# Reading a minibinder's interface with a virion structural protein

The target, a virion structural protein from Waedenswilvirus, possibly a single domain of it: MTQITFKRGSTFAYRIEIPSSFKDGYFASWEVYAQLRQARNDQGDGLIANLTAEWDSLTKTRAVLIGHPVTKHWPLGEAELDIVFVSSDGFKVSSETITVKIERGITR

The starting 75-residue minibinder: MSELAKEFVAELKKNLSEIKEKLKSEKEKGGIYFLPFKLGDKLYLVPIDLRDKDKTEVTIEFEDENDKVTLTLPL

Structure prediction before any mutation:
């Protein structure tokens, strides 16, 4: 299970590498989306944020950049994110889930 | 083989049963599926091509600037 730890109040920004033999730019026509949600099964939708999600560049498509600038009010605890890819043919696929442990930072 | 490639292979083997079950399930949908890995301090999404429904094996490739690992995994 893939997990990262994040101190809220910092800028949320991660580079996720695409380490494959696909040629540079292979995914240029693919859209990427990401959301962060509480891992909990409360009855609400649990949405913490719609993350920005984009390819590193359309000439490379070797990494997805995800982020959000304002995080100081994010709930503490376990959250989950995945990356949704939409191919040029409209084929939609979600990555396997990444767990994000949201912690309180010391400096506020 | 680079240290990063060795780490990928080790992590893949460590979770092999779980990964095979997930890929079997995702193969019914077809398309390209993305598996997350954390290797050291870096995050990766490894694309796995499941578009050929007649294949009973899947190829998993991990390529960076300095190294390439290719594994064939029977499903």
């Amino acid at each position: 299970m893939t997990q990262i730890t994040f101190k809220r109040g910092s800028t949320f920004a991660y580079r996720i590498e695409i380490p494959s033999s696909f040629k540079d730019g292979y995914f240029a026509s693919w859209e990427v989306y990401a959301q962060l949600r509480q891992a909990r099964n409360d009855q609400g939708d649990g949405l913490i944020a719609n993350l920005t999600a984009e390819w590193d560049s359309l000439t490379k498509t070797r990494a997805v950049l995800i982020g959000h600038p304002v995080t100081k009010h994010w709930p503490l605890g376990e959250a989950e994110l995945d990356i949704v890819f939409v191919s040029s043919d409209g084929f939609k696929v979600s990555s396997e889930t990444i767990t994000v442990k949201i912690e309180r930072g010391i400096t506020r | 083989m680079s240290e990063l490639a060795k780490e990928f292979v080790a992590e893949l083997k460590k979770n092999l049963s779980e990964i095979k079950e997930k890929l079997k399930s995702e193969k019914e949908k077809g398309g390209i599926y993305f598996l997350p890995f954390k290797l050291g301090d870096k995050l990766y999404l490894v694309p796995i091509d499941l578009r050929d429904k007649d294949k009973t094996e899947v190829t998993i490739e991990f390529e960076d600037e300095n190294d390439k690992v290719t594994l064939t995994l029977p499903l």

The site lay between two stretches of the target. The binder's first strand made backbone hydrogen bonds beside target Glu96, and its second did so at target Glu17. Between them, binder side chains met hydrophobic target residues such as Ile16, Phe27, Trp30 and Phe85, while the third strand passed the target's Pro19–Ser21 loop.

All structures and binding effects here, however plausible, were computed and not measured. Each design was built on the running best and compared with it.

## The paired strands and their neighbors

The first design put valine in place of binder Leu43, which rested against target Ile4, Tyr14 and Ile16. The swap was expected to reduce affinity. Valine kept the backbone bond to Glu17 but reached only Ile16, probably being too short to cover the patch.

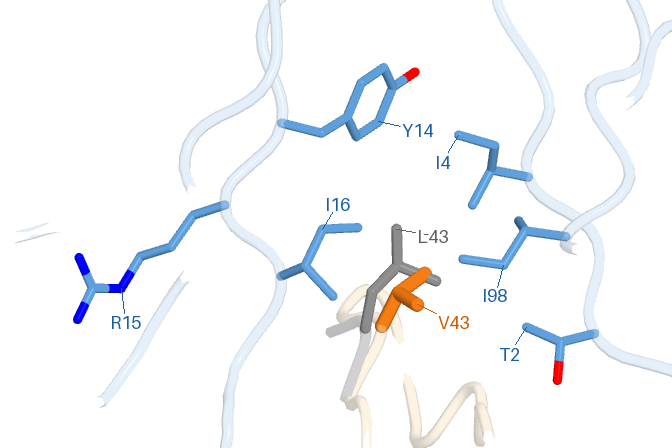
Valine in place of Leu43 near target Ile4, Tyr14 and Ile16, with the old side chain gray, the new one orange and target residues blue. Throughout, dashed lines are the polar contacts of just the one model drawn; the description keeps to bonds found in a majority of the models.

Next came serine in place of binder Pro36, which lay against target Thr2, Glu96 and Ile98, its backbone bonded to Thr2. The predicted effect was strongly positive, and this became the running best. Serine hydrogen-bonded to Thr2 and Glu96 through both backbone and side chain, and binder Phe37 gained a backbone bond to Thr2. Proline lacks a backbone NH and a hydroxyl, so supplying them likely completed the strand pairing, outweighing binder Glu63's loosened hold on the target loop.

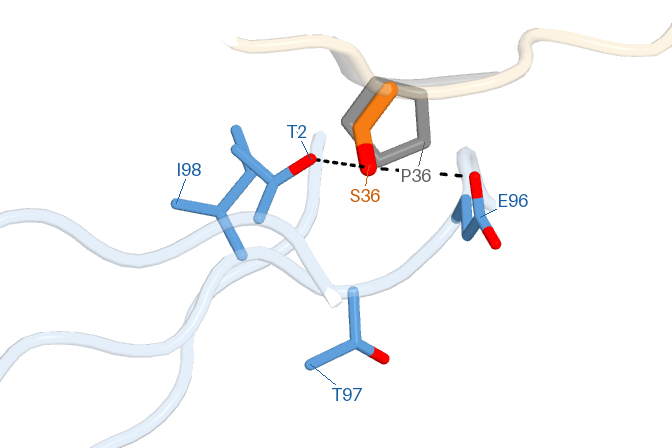
Serine in place of Pro36, beside target Thr2, Glu96 and Ile98.

Tyrosines then replaced binder Asp49, which grazed target Phe22, and binder Phe62, which leaned on target Pro19. Predicted affinity fell sharply. Tyr49 met Phe22 and hydrogen-bonded to target Tyr26, but Tyr62 drew away from Pro19, and binder Ile32 and Tyr33 lost some packing. Either swap could have unsettled the fit.

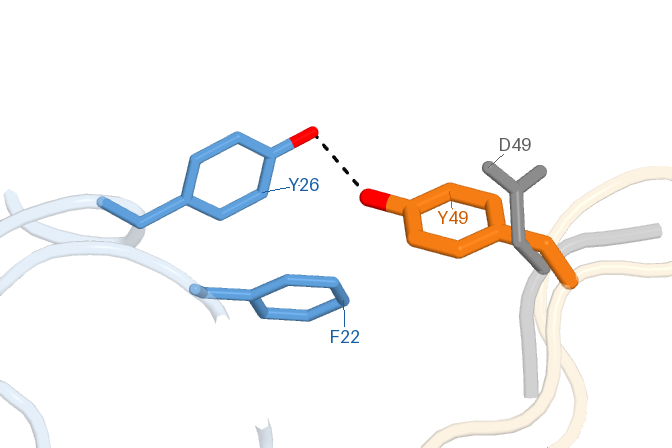
Tyrosine in place of Asp49, near target Phe22 and Tyr26.

Another pair put phenylalanine in place of binder Leu43, on the Ile4–Tyr14–Ile16 patch, and proline in place of binder Glu63, now only skimming the target loop. Together they were expected to reduce affinity greatly. Phe43 added target Thr2 and Pro63 touched target Ser20, but binder Lys22 lost its salt bridge to Glu96. The larger ring or the rigid proline may have shifted the binder.

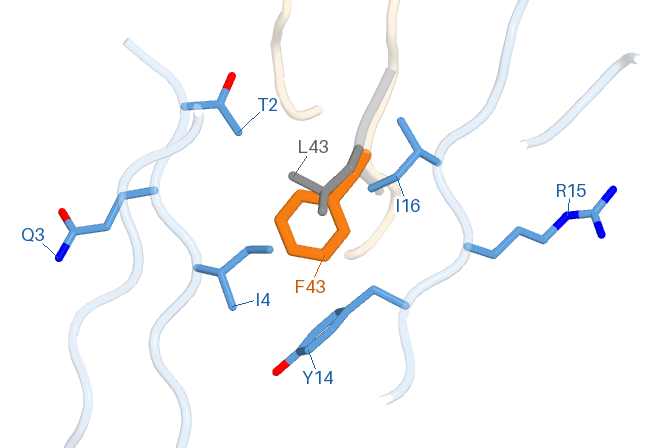
Phenylalanine in place of Leu43, among target Thr2, Ile4, Tyr14 and Ile16.

Histidine was tried in place of binder Ser36, the hydrogen-bond partner of target Thr2 and Glu96. The predicted effect was strongly negative. The ring reached target Ile16 and Ile98 and bonded to Ser95 and Glu96, but neither it nor binder Phe37 held Thr2. This position apparently needed a polar side chain small enough to let Thr2 stay close.

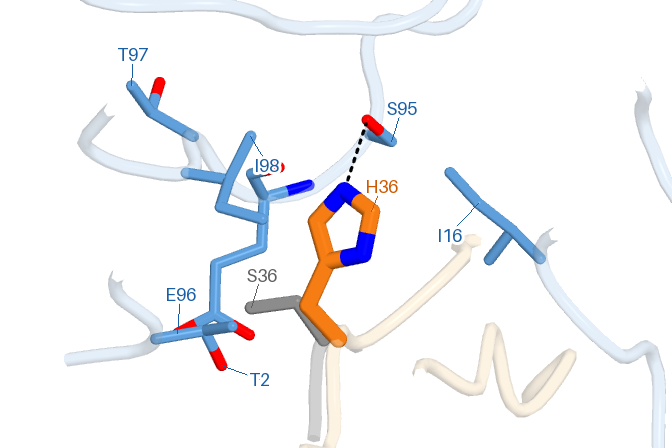
Histidine in place of Ser36, near target Thr2, Ile16, Ser95, Glu96 and Ile98.

## The hydrophobic center and its rim

Binder Phe34 nestled among target Phe27, Trp30, Phe85, Val93 and Ser95. With leucine in its place, affinity was expected to drop. Leucine retained the backbone bond to Glu96 but missed Trp30 and Val93, and binder Ile32 also left Trp30. The broad aromatic ring seemed to fill this pocket more completely.

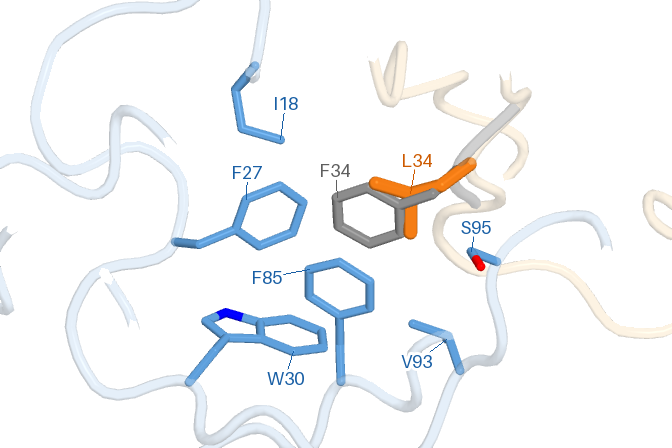
Leucine in place of Phe34, among target Phe27, Trp30, Phe85 and Val93.

The following design combined tryptophan in place of binder Leu43, against target Ile4, Tyr14 and Ile16, with tyrosine in place of Phe62, against target Pro19. A large loss of affinity was predicted. Trp43 abandoned Ile4 and Tyr14 for target Leu81, Ile83 and Ile98, while Tyr62 stayed on Pro19. Binder Tyr33 lost contacts around Glu96. Tryptophan's bulk was a plausible cause, though Tyr62 could have contributed.

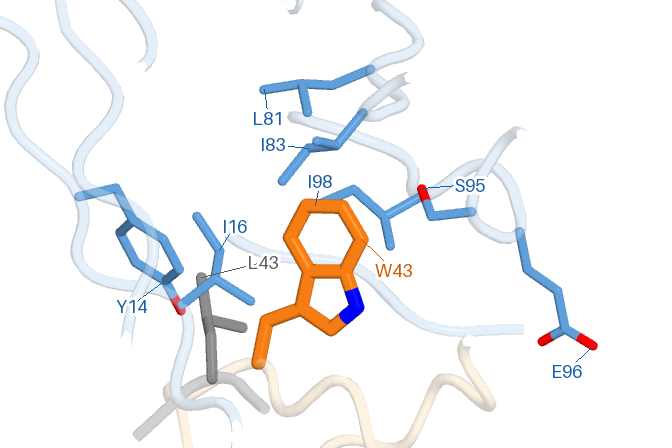
Tryptophan in place of Leu43, near target Ile16, Leu81, Ile83 and Ile98.

Methionine went in place of binder Gly30, a loop residue just brushing target Phe91. The predicted effect was neutral. The longer side chain found no lasting partner on the target, so it presumably had little to offer.

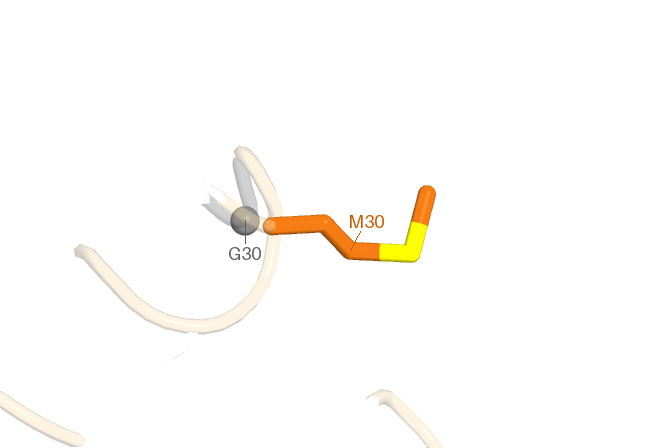
Methionine in place of Gly30, with no target residue close enough to draw.

Phenylalanine in place of binder Asp49, at the fringe of target Phe22, also left predicted affinity about level. The ring settled against Phe22 and Tyr26, but binder Ile32 lost Phe22 and Phe34 lost Trp30. The gains and losses may have cancelled.

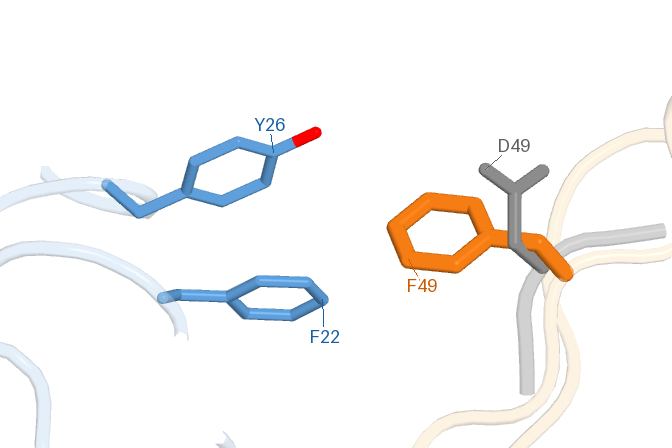
Phenylalanine in place of Asp49, beside target Phe22 and Tyr26.

## Around the Pro19 loop and Tyr26

One design put methionine in place of binder Val46, which touched target Pro19, and alanine in place of Glu61, which hydrogen-bonded to target Ser21. The predicted effect was negative. Met46 still met Pro19, while Ala61 touched Ser21 without bonding to it. That missing bond may have mattered, but binder Tyr33 also shifted, and the swaps were not tested separately.

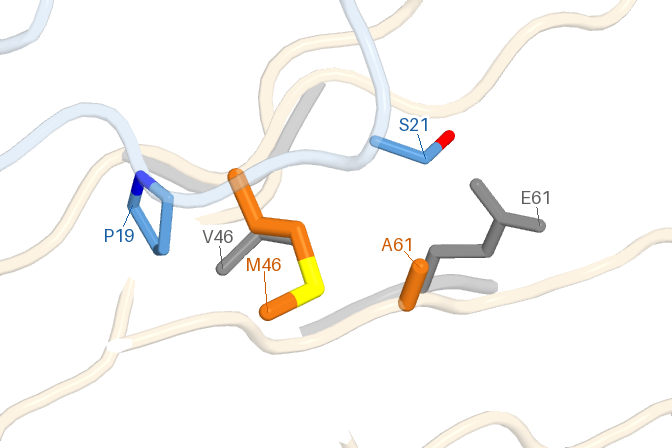
Alanine in place of Glu61 and methionine in place of Val46, near target Pro19 and Ser21.

Isoleucine in place of binder Thr59, which had no regular target contact, came with lysine in place of Glu63, still loosely near target Pro19, Ser20 and Ser21. The pair was expected to enhance affinity and joined Ser36 in the running best. Lys63 restored a backbone bond to Pro19 and lay along both serines, while Ile59 stayed clear of the target. Lysine may have seated the loop better, or isoleucine, which favors strands, may have steadied the binder's sheet.

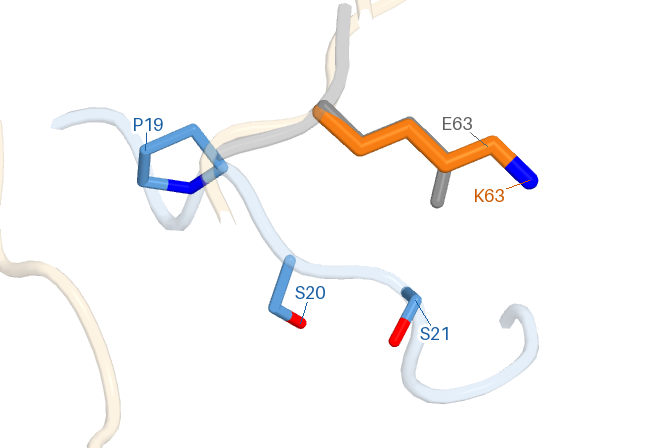
Lysine in place of Glu63, along target Pro19, Ser20 and Ser21.

Binder Arg51 hydrogen-bonded to target Tyr26. Putting leucine in its place was expected to reduce affinity substantially. Leucine made no sustained contact, and binder Tyr33 slipped off target Val93. Arginine's long reach and polar tip probably anchored this edge.

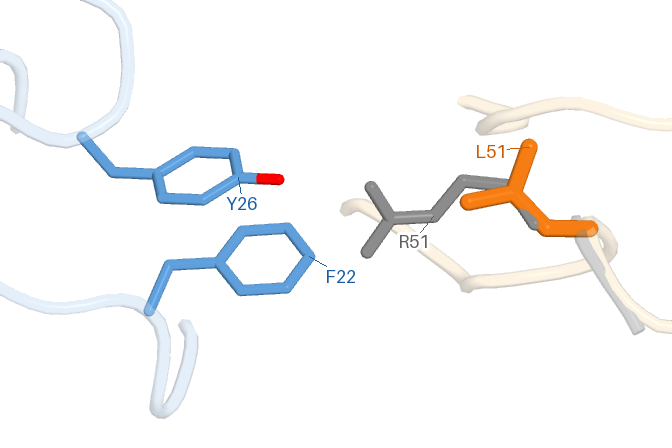
Leucine in place of Arg51, near target Phe22 and Tyr26.

Aspartate then went in place of binder Glu61, the partner of target Ser21. Predicted affinity declined. Asp61 only skirted the loop, binder Lys63 lost its backbone bond to Pro19, and binder Lys22 eased away from Glu96. With the charge unchanged, the shorter reach was the likely difficulty.

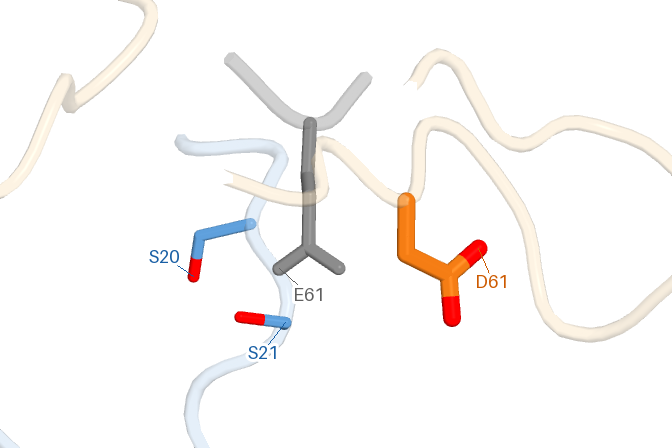
Aspartate in place of Glu61 near target Ser20 and Ser21, with the old binder laid onto the new pose.

## The second strand and outlying positions

Glutamine in place of binder Lys42, which had no consistent target partner, made little predicted difference. It hydrogen-bonded to the backbone of target Arg15 and touched Glu17. Such polar contacts at an edge may gain little over contact with water.

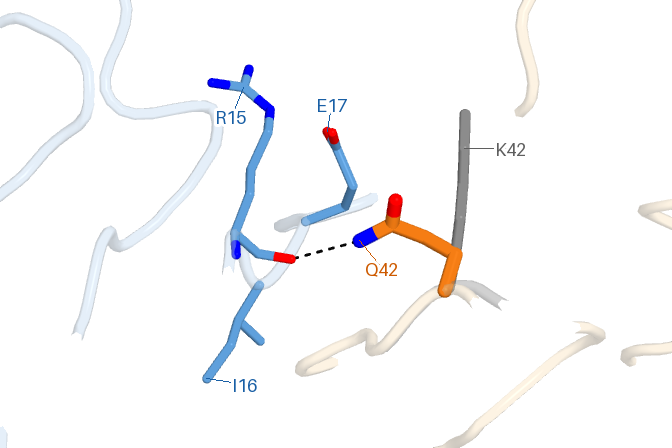
Glutamine in place of Lys42, beside target Arg15, Ile16 and Glu17.

Aspartate in place of binder Glu61, bonded to target Ser21, returned alongside glycine in place of Asp54, a loop residue away from the target. This time the predicted effect was strongly negative. Asp61 did bond to Ser21 and Gly54 touched nothing, but binder Tyr33 and Phe34 lost packing. Perhaps the shorter side chain reached Ser21 at the expense of the fit elsewhere, and glycine may have deepened the loss by loosening its loop.

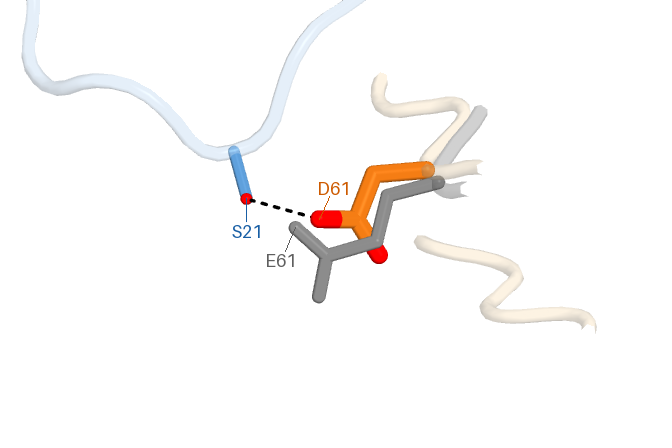
Aspartate in place of Glu61, beside target Ser21.

Arginine in place of binder Tyr44, which lay across target Glu17 and Pro19, was paired with tryptophan in place of Glu61, Ser21's partner. Affinity was expected to fall steeply. Arg44 added a salt bridge to Glu17, and Trp61 rested on Ser20 and Ser21 without the hydrogen bond. Binder Phe37 and Lys63 lost their backbone bonds to the target, suggesting that one or both swaps disturbed the strand alignment.

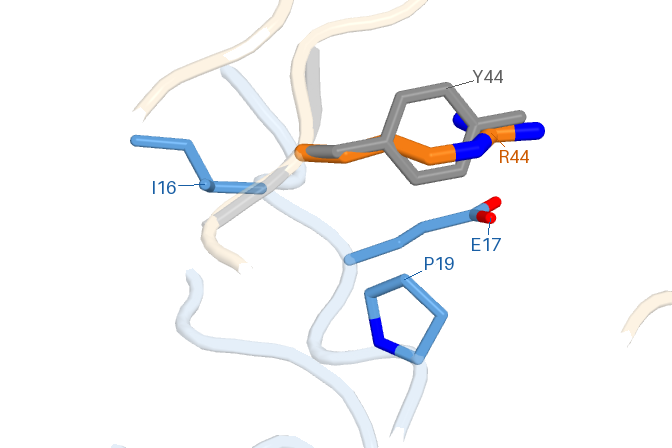
Arginine in place of Tyr44, near target Ile16, Glu17 and Pro19.

Binder Pro74 sat on the fourth strand, off the interface. With aspartate in its place, predicted affinity held steady, probably because the new residue did not engage the target either.

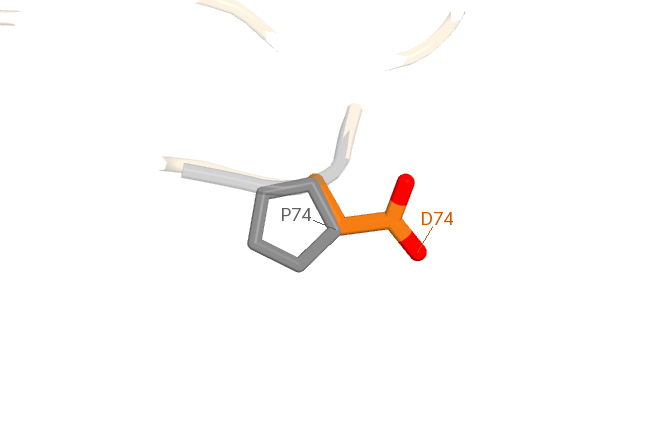
Aspartate in place of Pro74, with no target residue close enough to draw.

Asparagine went in place of binder Leu45, tucked against target Ile16, Ile83, Phe85 and Ser95, and lysine in place of Val46, on target Pro19. The predicted effect was strongly negative. The complex could not be modelled reliably, so the new contacts were unknown. Burying a polar amide in a hydrophobic pocket is usually costly, though the lysine may have shared the blame.

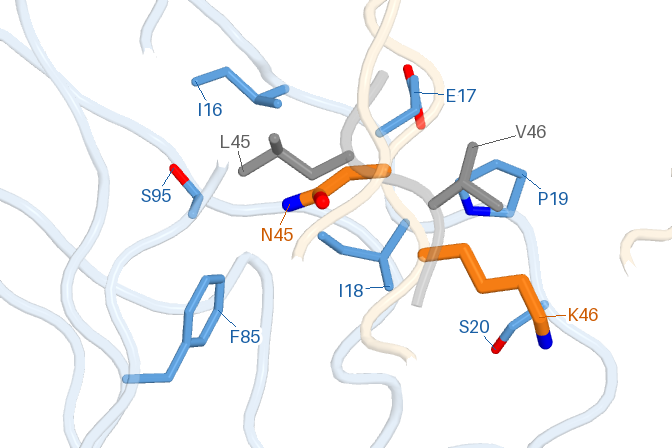
Asparagine in place of Leu45 and lysine in place of Val46, laid onto the earlier design's pose near target Ile16, Pro19 and Phe85.

## What the target asked of a binder

The best design overall carried Ser36, Ile59 and Lys63: MSELAKEFVAELKKNLSEIKEKLKSEKEKGGIYFLSFKLGDKLYLVPIDLRDKDKTEVIIEFKDENDKVTLTLPL

Its interface was modelled with confidence, and its predicted affinity was far above that of the starting design.

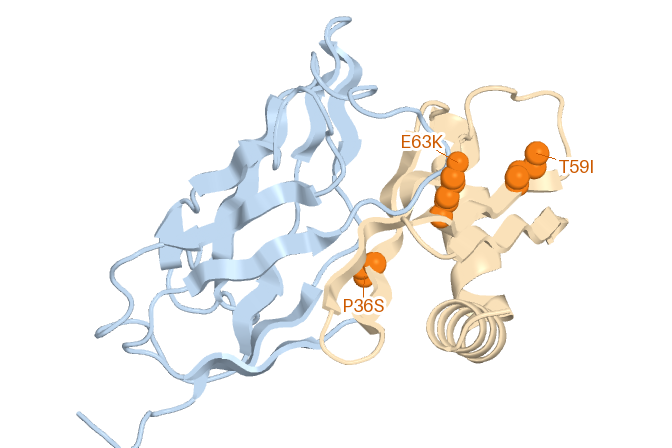
The final complex, with the target pale blue, the binder pale orange and side chains that differ from the start as orange spheres.

The predictions favored a binder whose strands paired with the target at Glu96 and Glu17, with a small hydrogen-bonding serine at position 36 to hold target Thr2. In the center, they favored an aromatic ring at 34 and medium-sized aliphatic side chains at 43 and, on less direct evidence, 45. At the edges, they preferred long polar residues: Arg51 for target Tyr26 and Glu61 for target Ser21. Lys63 was favored along the Pro19 loop, though tested only together with Ile59.

They weighed against proline or histidine at 36, smaller side chains at 34, 43 or 61, and leucine at 51. Large rings at 43, tyrosine at 62 and a polar residue at 45 looked risky, though each appeared only in paired swaps. Changes tried at 30, 42 and 74, and phenylalanine at 49, made little predicted difference. New contacts offered no expected benefit when they displaced the central packing or the backbone pairing.